The target was UPF0201 protein MMINT_17970, from Archaea.

Target sequence: MIVTAECECHPTEEKEKVCQAMHNIFPEGEITGDEHLTLVCESGEKLRNLIWDTQIRDSARSVLLRGRTDDSIHFTLNKQAAFMGKISFQDEHSALGNISVVIRDDNIDEVIDYLAESTIKEEDE

Starting minibinder sequence: MTKKEKYEQLLKEGMILQDFEEAIKLLKEFTDEEILDILEEVKDMFRKILEANIDDEEEIEKELEKHSAEAEAAVEEVLKERRANQ

Here is the predicted structure of the unmutated complex.
């Protein structure tokens, strides 16, 4: 899988803190940019661990499915929660923006199951 | 949206990520009472995030204190400066 995360660093924000927020979720990611930060990595392991340890798999799965295409998922994370090392999915704009995440994989359903395996089977509907 | 309304939104929605001196600059647009209200709303939001991720109340309070410390310091800096200039 290829993870691409994007986040704005506003003039009032400290860049190192914004980078730390991104690295708290994707610690293996390489960050580039200044005002517009881009993170790239090939691992979702920390994200998976945060989702599973917080016991939010079913709500996370719903969010991932909402942003699913044939070969990708898109979702947004609360930037302040990420700085605290926590997962909070964000649907709306905030004044400082959020972390926008795109994960691409030829087998995207396997990625969705890896990150947020359902406790409800599809045949159950 | 006024400058003051915009600054209030920036503080309430993202103060934890802000540079310390920039947070002080934003806070200076507000009265002492408004600053204290903003701080309480910031801490309430931190608590909500922590409660969604942590079950143990004692751990929640410890994390809240940790993540609120810089916001509290910025507020105290503004209030202390104002008292000195009175």
């Amino acid at each position: 899988m290829i993870v691409t995360a994007e986040c704005e660093c506003h003039p009032t924000e400290e860049k190192e803190k914004v980078c730390q927020a991104m690295h708290n979720i994707f610690p293996e990611g390489e960050i580039t940019g200044d005002e517009h930060l881009t993170l790239v990595c090939e691992s979702g392991e920390k994200l998976r661990n945060l989702i599973w340890d917080t016991q939010i798999r079913d709500s996370a799965r719903s969010v991932l499915l909402r942003g699913r295409t044939d070969d990708s998922i898109h979702f947004t994370l609360n930037k302040q929660a990420a700085f605290m090392g926590k997962i909070s999915f964000q649907d709306e704009h905030s004044a400082l923006g959020n972390i926008s995440v795109v994960i691409r994989d030829d087998n995207i359903d396997e990625v969705i199951d890896y990150l947020a395996e359902s406790t409800i089977k599809e045949e159950d509907e | 949206m006024t400058k003051k309304e915009k600054y209030e939104q920036l503080l309430k929605e993202g103060m934890i990520l802000q540079d310390f001196e920039e947070a002080i600059k934003l806070l200076k647009e507000f009265t002492d009472e408004e600053i204290l209200d903003i701080l309480e709303e910031v801490k309430d939001m931190f608590r909500k995030i922590l409660e969604a991720n942590i079950d143990d109340e004692e751990e929640i309070e410890k994390e809240l204190e940790k993540h609120s410390a810089e916001a509290e310091a910025a507020v105290e800096e503004v209030l202390k400066e104002r008292r000195a200039n009175q």

All structures and binding outcomes described here were predicted computationally, not measured.

## Candidate 1: position 22

Mutating the binder's glutamate 22 to asparagine gave a candidate that scored far below the starting sequence. Glu22, in helix 2, had rested against target Thr12. The variant could not be placed reliably on the target, so it was unclear whether lost length or lost charge mattered.

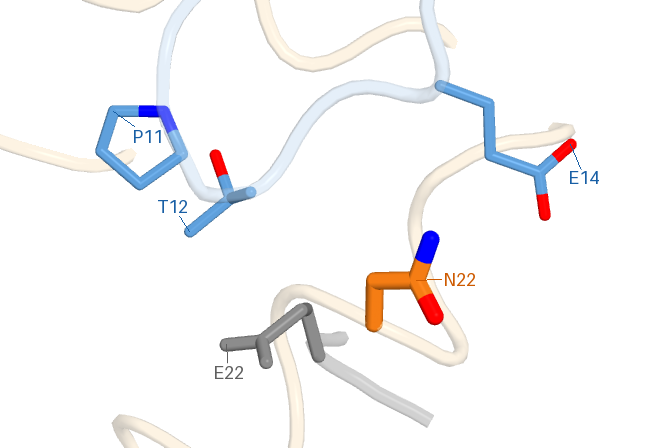
Glutamate 22 (gray, old) to asparagine (orange, new), with target Pro11, Thr12 and Glu14 in blue. These views use one predicted model apiece and draw its polar contacts as dashes; some don't hold up in repeat predictions, and the text doesn't count them.

## Candidate 2: positions 22 and 49

Changing glutamate 22 to lysine and isoleucine 49 to valine lowered predicted affinity sharply. Lys22 left target Thr12 and only grazed Pro11. In helix 3, Ile49 had nestled against target Ala81, Met84 and Lys86, whereas Val49 met Gln80. Binder Phe46 also lost target Met84. This comparison could not separate the two mutations.

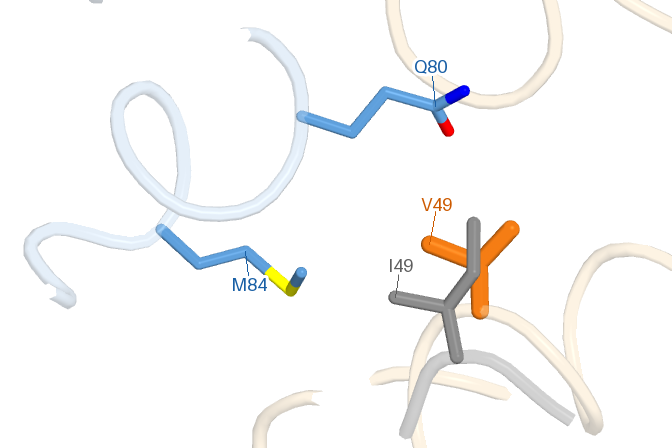
Isoleucine 49 to valine near target Gln80 and Met84, with the old binder overlaid on the new pose.

## Candidate 3: positions 15 and 22

Methionine 15 to glutamate, paired with glutamate 22 to arginine, ranked much lower than the start. The binder's loop residue Met15 had made no consistent contact, and the variant had no dependable pose. Every candidate lacking Glu22 had now fared badly, suggesting that this glutamate mattered more than its modest contact implied.

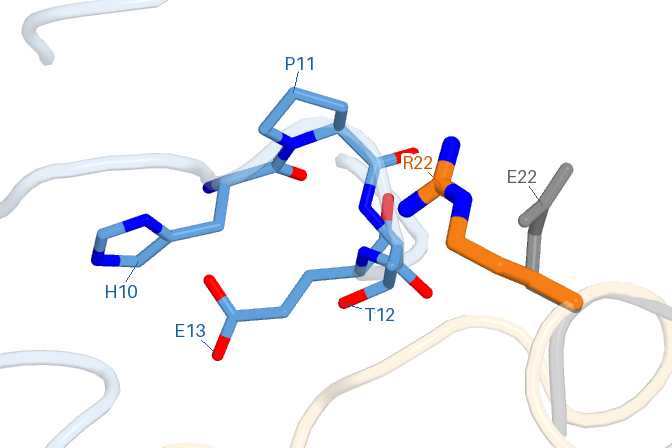
Glutamate 22 to arginine, overlaid on the earlier pose beside target His10, Pro11, Thr12 and Glu13.

## Candidate 4: positions 9 and 54

With glutamine 9 to tyrosine and isoleucine 54 to glutamate, the binder was predicted to bind far more weakly. Gln9 in helix 1 had touched target Ala95, and Ile54 in a loop had touched target Lys86. No trustworthy complex emerged to show which mutation was responsible.

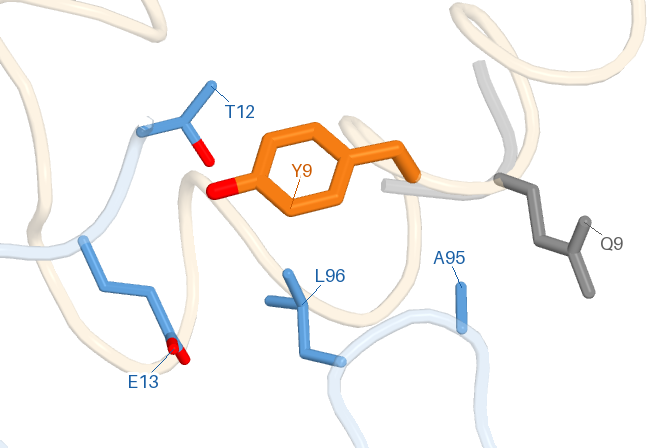
Glutamine 9 to tyrosine, overlaid on the earlier pose near target Thr12, Glu13, Ala95 and Leu96.

## Candidate 5: positions 9 and 18

Glutamine 9 to lysine plus glutamine 18 to leucine scored above the start and became the parent sequence. Lys9 still met target Ala95. In the loop after helix 1, Leu18 kept the contact with target Thr12 and the backbone hydrogen bond to Lys17, and also reached target Glu13. Leucine may have packed better against the carbon portions of these polar residues, though neither mutation was tested alone.

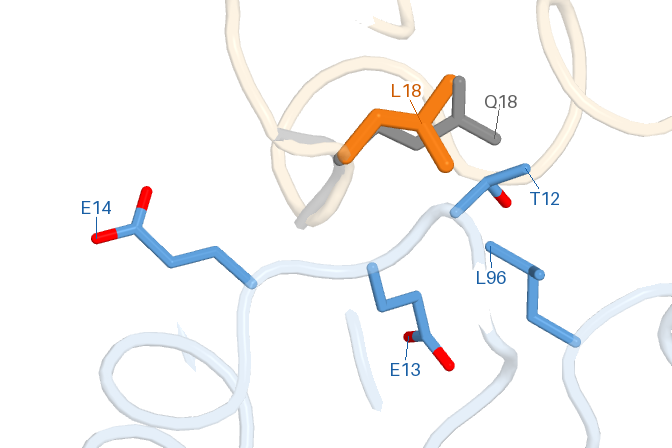
Glutamine 18 to leucine among target Thr12, Glu13, Glu14 and Leu96.

## Candidate 6: position 16

Shortening isoleucine 16 to valine left predicted affinity about the same, so the parent sequence stayed. This loop residue gave up packing against target Gln80 but kept Phe83 and its backbone hydrogen bond to Lys17. Binder Leu18 picked up target Leu96, perhaps compensating.

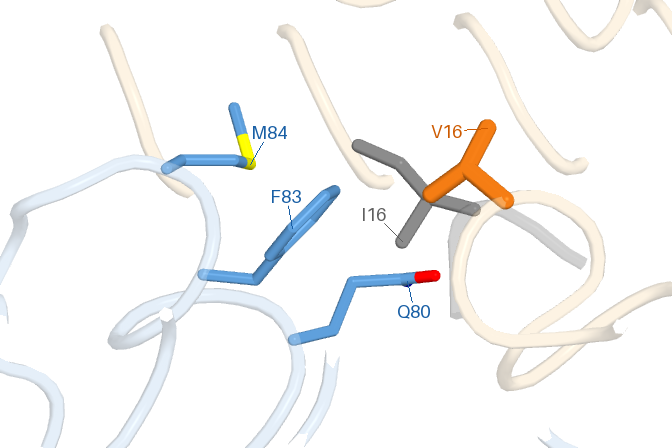
Isoleucine 16 to valine beside target Gln80, Phe83 and Met84.

## Candidate 7: positions 18 and 49

Leucine 18 to lysine with isoleucine 49 to tyrosine scored far below the parent sequence. The variant's placement was uncertain. A charge where Leu18 had met target Thr12 and Glu13 might have been unfavorable, as might a bulky ring beside target Ala81, Met84 and Lys86.

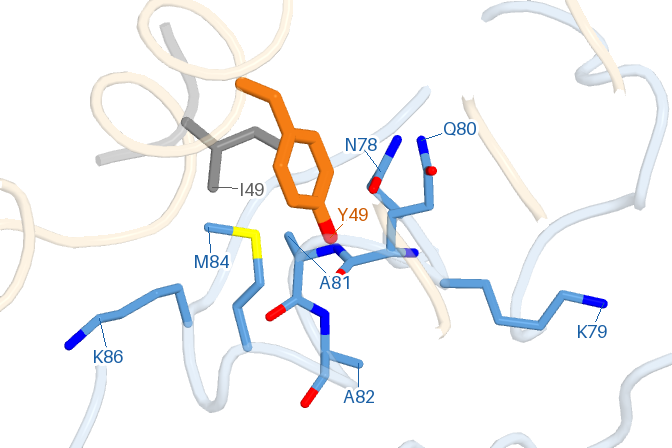
Isoleucine 49 to tyrosine, overlaid on the earlier pose near target Gln80, Ala81, Met84 and Lys86.

## Candidate 8: position 18

Predicted affinity was lower after mutating leucine 18 to methionine. The backbone hydrogen bond to target Lys17 survived, but packing against Thr12 and Glu13 did not. Helix 1 contacts also changed, with binder Leu10 losing target Ala95 and Leu96. Both side chains are hydrophobic, so leucine's branched shape probably mattered.

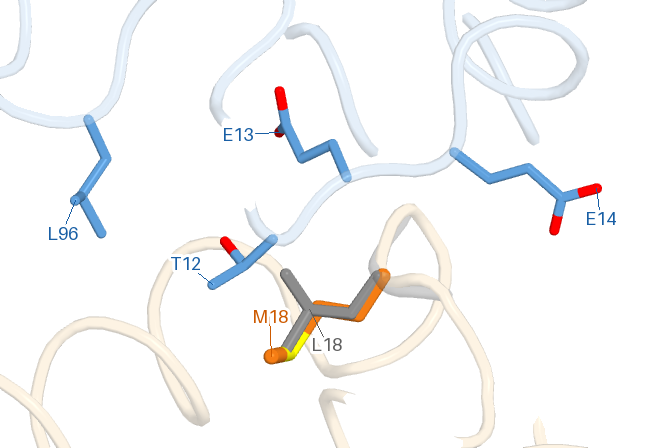
Leucine 18 to methionine near target Thr12, Glu13, Glu14 and Leu96.

## Candidate 9: positions 9 and 49

Combining lysine 9 to glutamate with isoleucine 49 to valine ranked about level with the parent sequence, and neither mutation was kept. Glu9 held on to target Ala95 despite the charge reversal, and Val49 retained target Ala81, Met84 and Lys86. That pointed to Lys22 as the likelier problem in candidate 2, although the surrounding sequence differed.

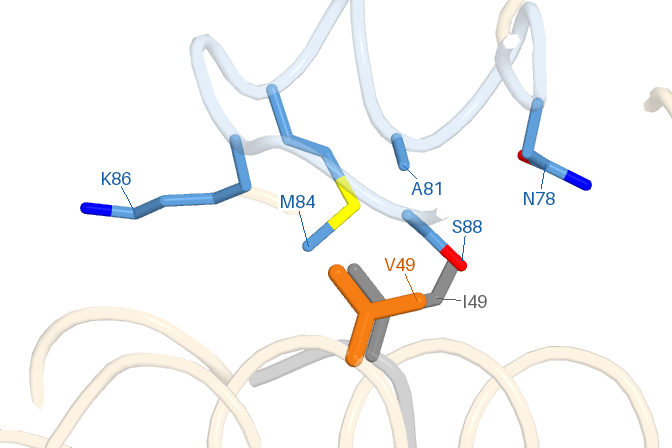
Isoleucine 49 to valine with target Asn78, Ala81, Met84, Lys86 and Ser88.

## Candidate 10: position 6

The candidate carrying lysine 6 to tyrosine was predicted to bind more tightly and became the parent sequence. Lys6, in helix 1, had no regular partner, and Tyr6 only brushed target Ala95. However, binder Met15 and Ile16 gained backbone hydrogen bonds to target Gln80, so the benefit may have come indirectly, through better seating of the loop.

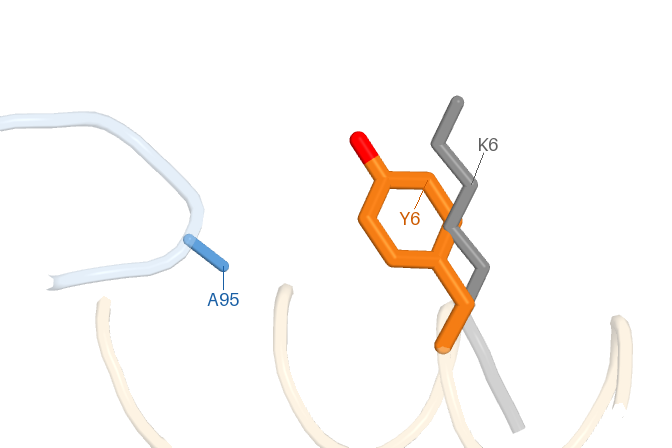
Lysine 6 to tyrosine beside target Ala95.

## Candidate 11: position 19

Aspartate 19 to isoleucine ranked far lower. The mutation removed a negative charge close to target Glu14, which might have seemed helpful. But this loop position also lost its backbone-to-backbone hydrogen bond with target Thr12, leaving only a glancing contact. Aspartate may have supported a loop shape that the β-branched isoleucine disfavored.

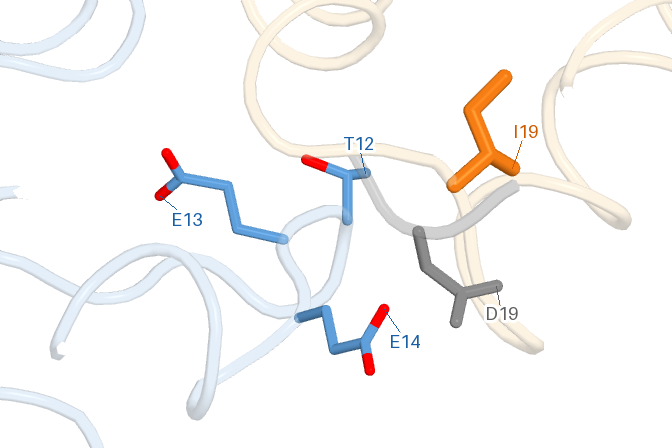
Aspartate 19 to isoleucine near target Thr12, Glu13 and Glu14.

## Candidate 12: position 53

Mutating asparagine 53 to leucine greatly reduced predicted affinity. Asn53, in helix 3, had lain against target Thr54 and Lys86. Leu53 instead met target Ala81 and Met84, the binder shifted, and its Leu10 left target Ala95 and Leu96. Leucine's preference for nonpolar neighbors plausibly favored a poorer overall arrangement.

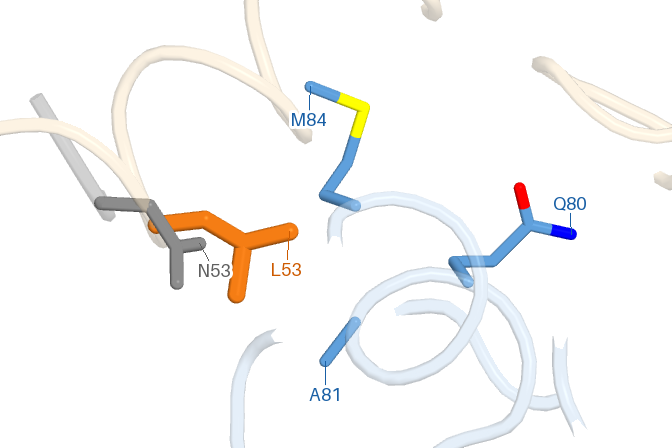
Asparagine 53 to leucine near target Gln80, Ala81 and Met84, with the old binder overlaid on the new pose.

## Candidate 13: position 13

Changing the binder's glutamate 13 to valine put the candidate far below the parent sequence. This helix 1 position kept its backbone hydrogen bond to target Gln80, but a hydrogen bond to the backbone of Ala95 gave way to simple packing, since valine's side chain has no polar atoms. Binder Met15 and Ile16 also lost their bonds to target Gln80.

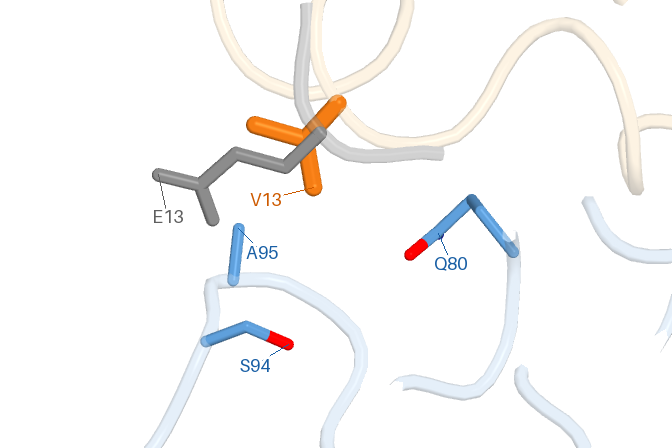
Glutamate 13 to valine beside target Gln80, Ser94 and Ala95.

## Candidate 14: position 13

With glutamate 13 to isoleucine, the binder was also predicted to bind much more weakly. Ile13 kept the backbone bond to target Gln80 and touched His93, but the bond to Ala95 was gone, and binder Lys9 and Leu10 lost that residue too. Both substitutions suggested that hydrophobic contact could not replace glutamate's hydrogen bond.

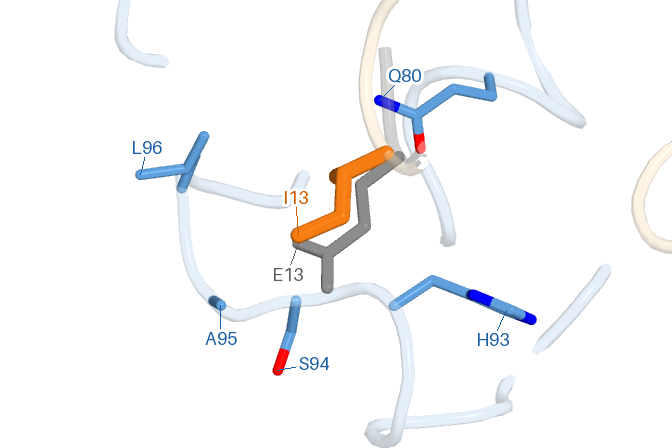
Glutamate 13 to isoleucine among target Gln80, His93, Ser94, Ala95 and Leu96.

## Candidate 15: position 17

Leucine 17 to glutamate ranked far below the parent sequence. Leu17 had reached from the loop into a site lined by target Glu13, Lys17, Val18, Lys79, Gln80 and Phe83. Glu17 kept the backbone pairing with target Glu14 but lost Lys17, Val18, Gln80 and Phe83, and brought its charge near target Glu13. Lost packing and repulsion probably both contributed.

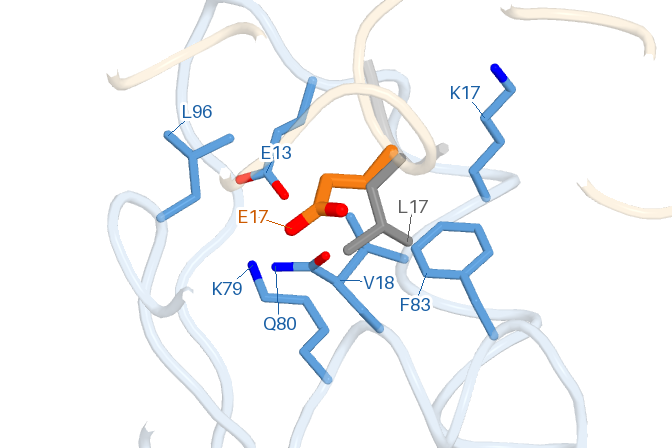
Leucine 17 to glutamate with target Glu13, Lys17, Val18, Lys79, Gln80, Phe83 and Leu96.

## Candidate 16: position 46

Predicted affinity was higher with phenylalanine 46 to leucine, which was carried into the parent sequence. Either side chain contacted target Met84 from helix 3. The gains lay elsewhere: binder Leu10 met target His10, Leu18 regained target Glu13, and Leu50 reached target Lys86. The smaller residue may have let the binder settle more closely.

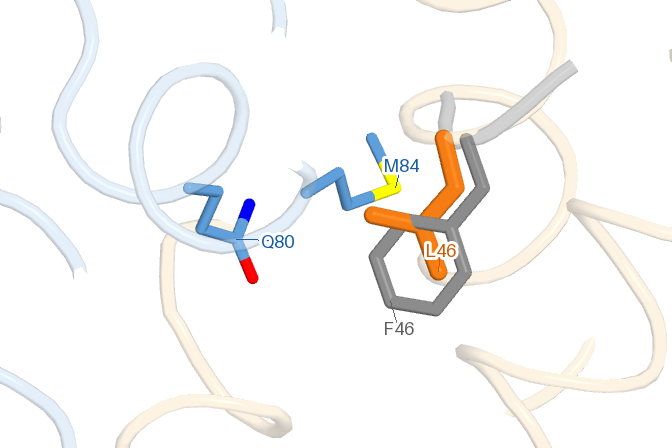
Phenylalanine 46 to leucine beside target Gln80 and Met84.

## Candidate 17: position 53

Asparagine 53 to glutamine scored about the same as the parent sequence and was not adopted. Asn53 by now formed a hydrogen bond to the backbone of target Ile87 while touching Thr54 and Lys86. Gln53 preserved all of this and added packing against Ile87. Set beside the leucine result, this suggested that the amide mattered more than its exact reach.

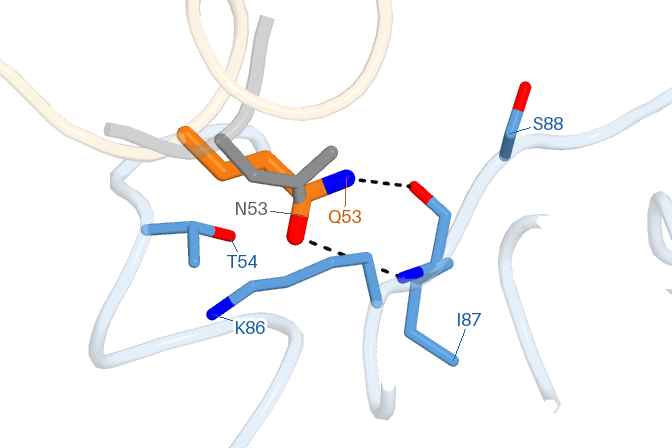
Asparagine 53 to glutamine near target Thr54, Lys86, Ile87 and Ser88.

## What the predictions favored

Candidate 16 was the best overall, ranking far above the start with a confidently predicted interface. It carried lysine 6 to tyrosine, glutamine 9 to lysine, glutamine 18 to leucine and phenylalanine 46 to leucine.

Final sequence: MTKKEYYEKLLKEGMILLDFEEAIKLLKEFTDEEILDILEEVKDMLRKILEANIDDEEEIEKELEKHSAEAEAAVEEVLKERRANQ

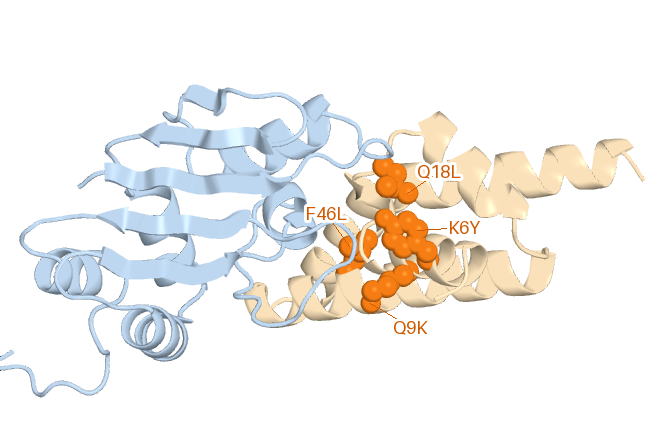
The final complex, with the target pale blue, the binder pale orange and the mutated side chains as orange spheres.

The predictions favored a binder loop whose backbone hydrogen-bonded to target Thr12, Glu14, Lys17 and Gln80. Within that loop, they favored isoleucine or valine at 16, hydrophobic leucine at 17 against target Phe83, leucine over methionine at 18, and aspartate over isoleucine at 19.

In binder helix 1, they favored Glu13 bonding to the backbone of target Ala95, and Tyr6, which ended up hydrogen-bonded to target His10. Position 9 accepted either charge. In helix 3, moderately sized aliphatic residues at 46, 49 and 50 covered target Met84, while an amide at 53 suited the backbone of target Ile87. Binder Glu70 formed a salt bridge with target Lys17, though it was never varied.

The changes to avoid, by these predictions, were replacing Glu22, putting a negative charge at 17, and trading the polar residues at 13, 19 or 53 for branched hydrophobic ones.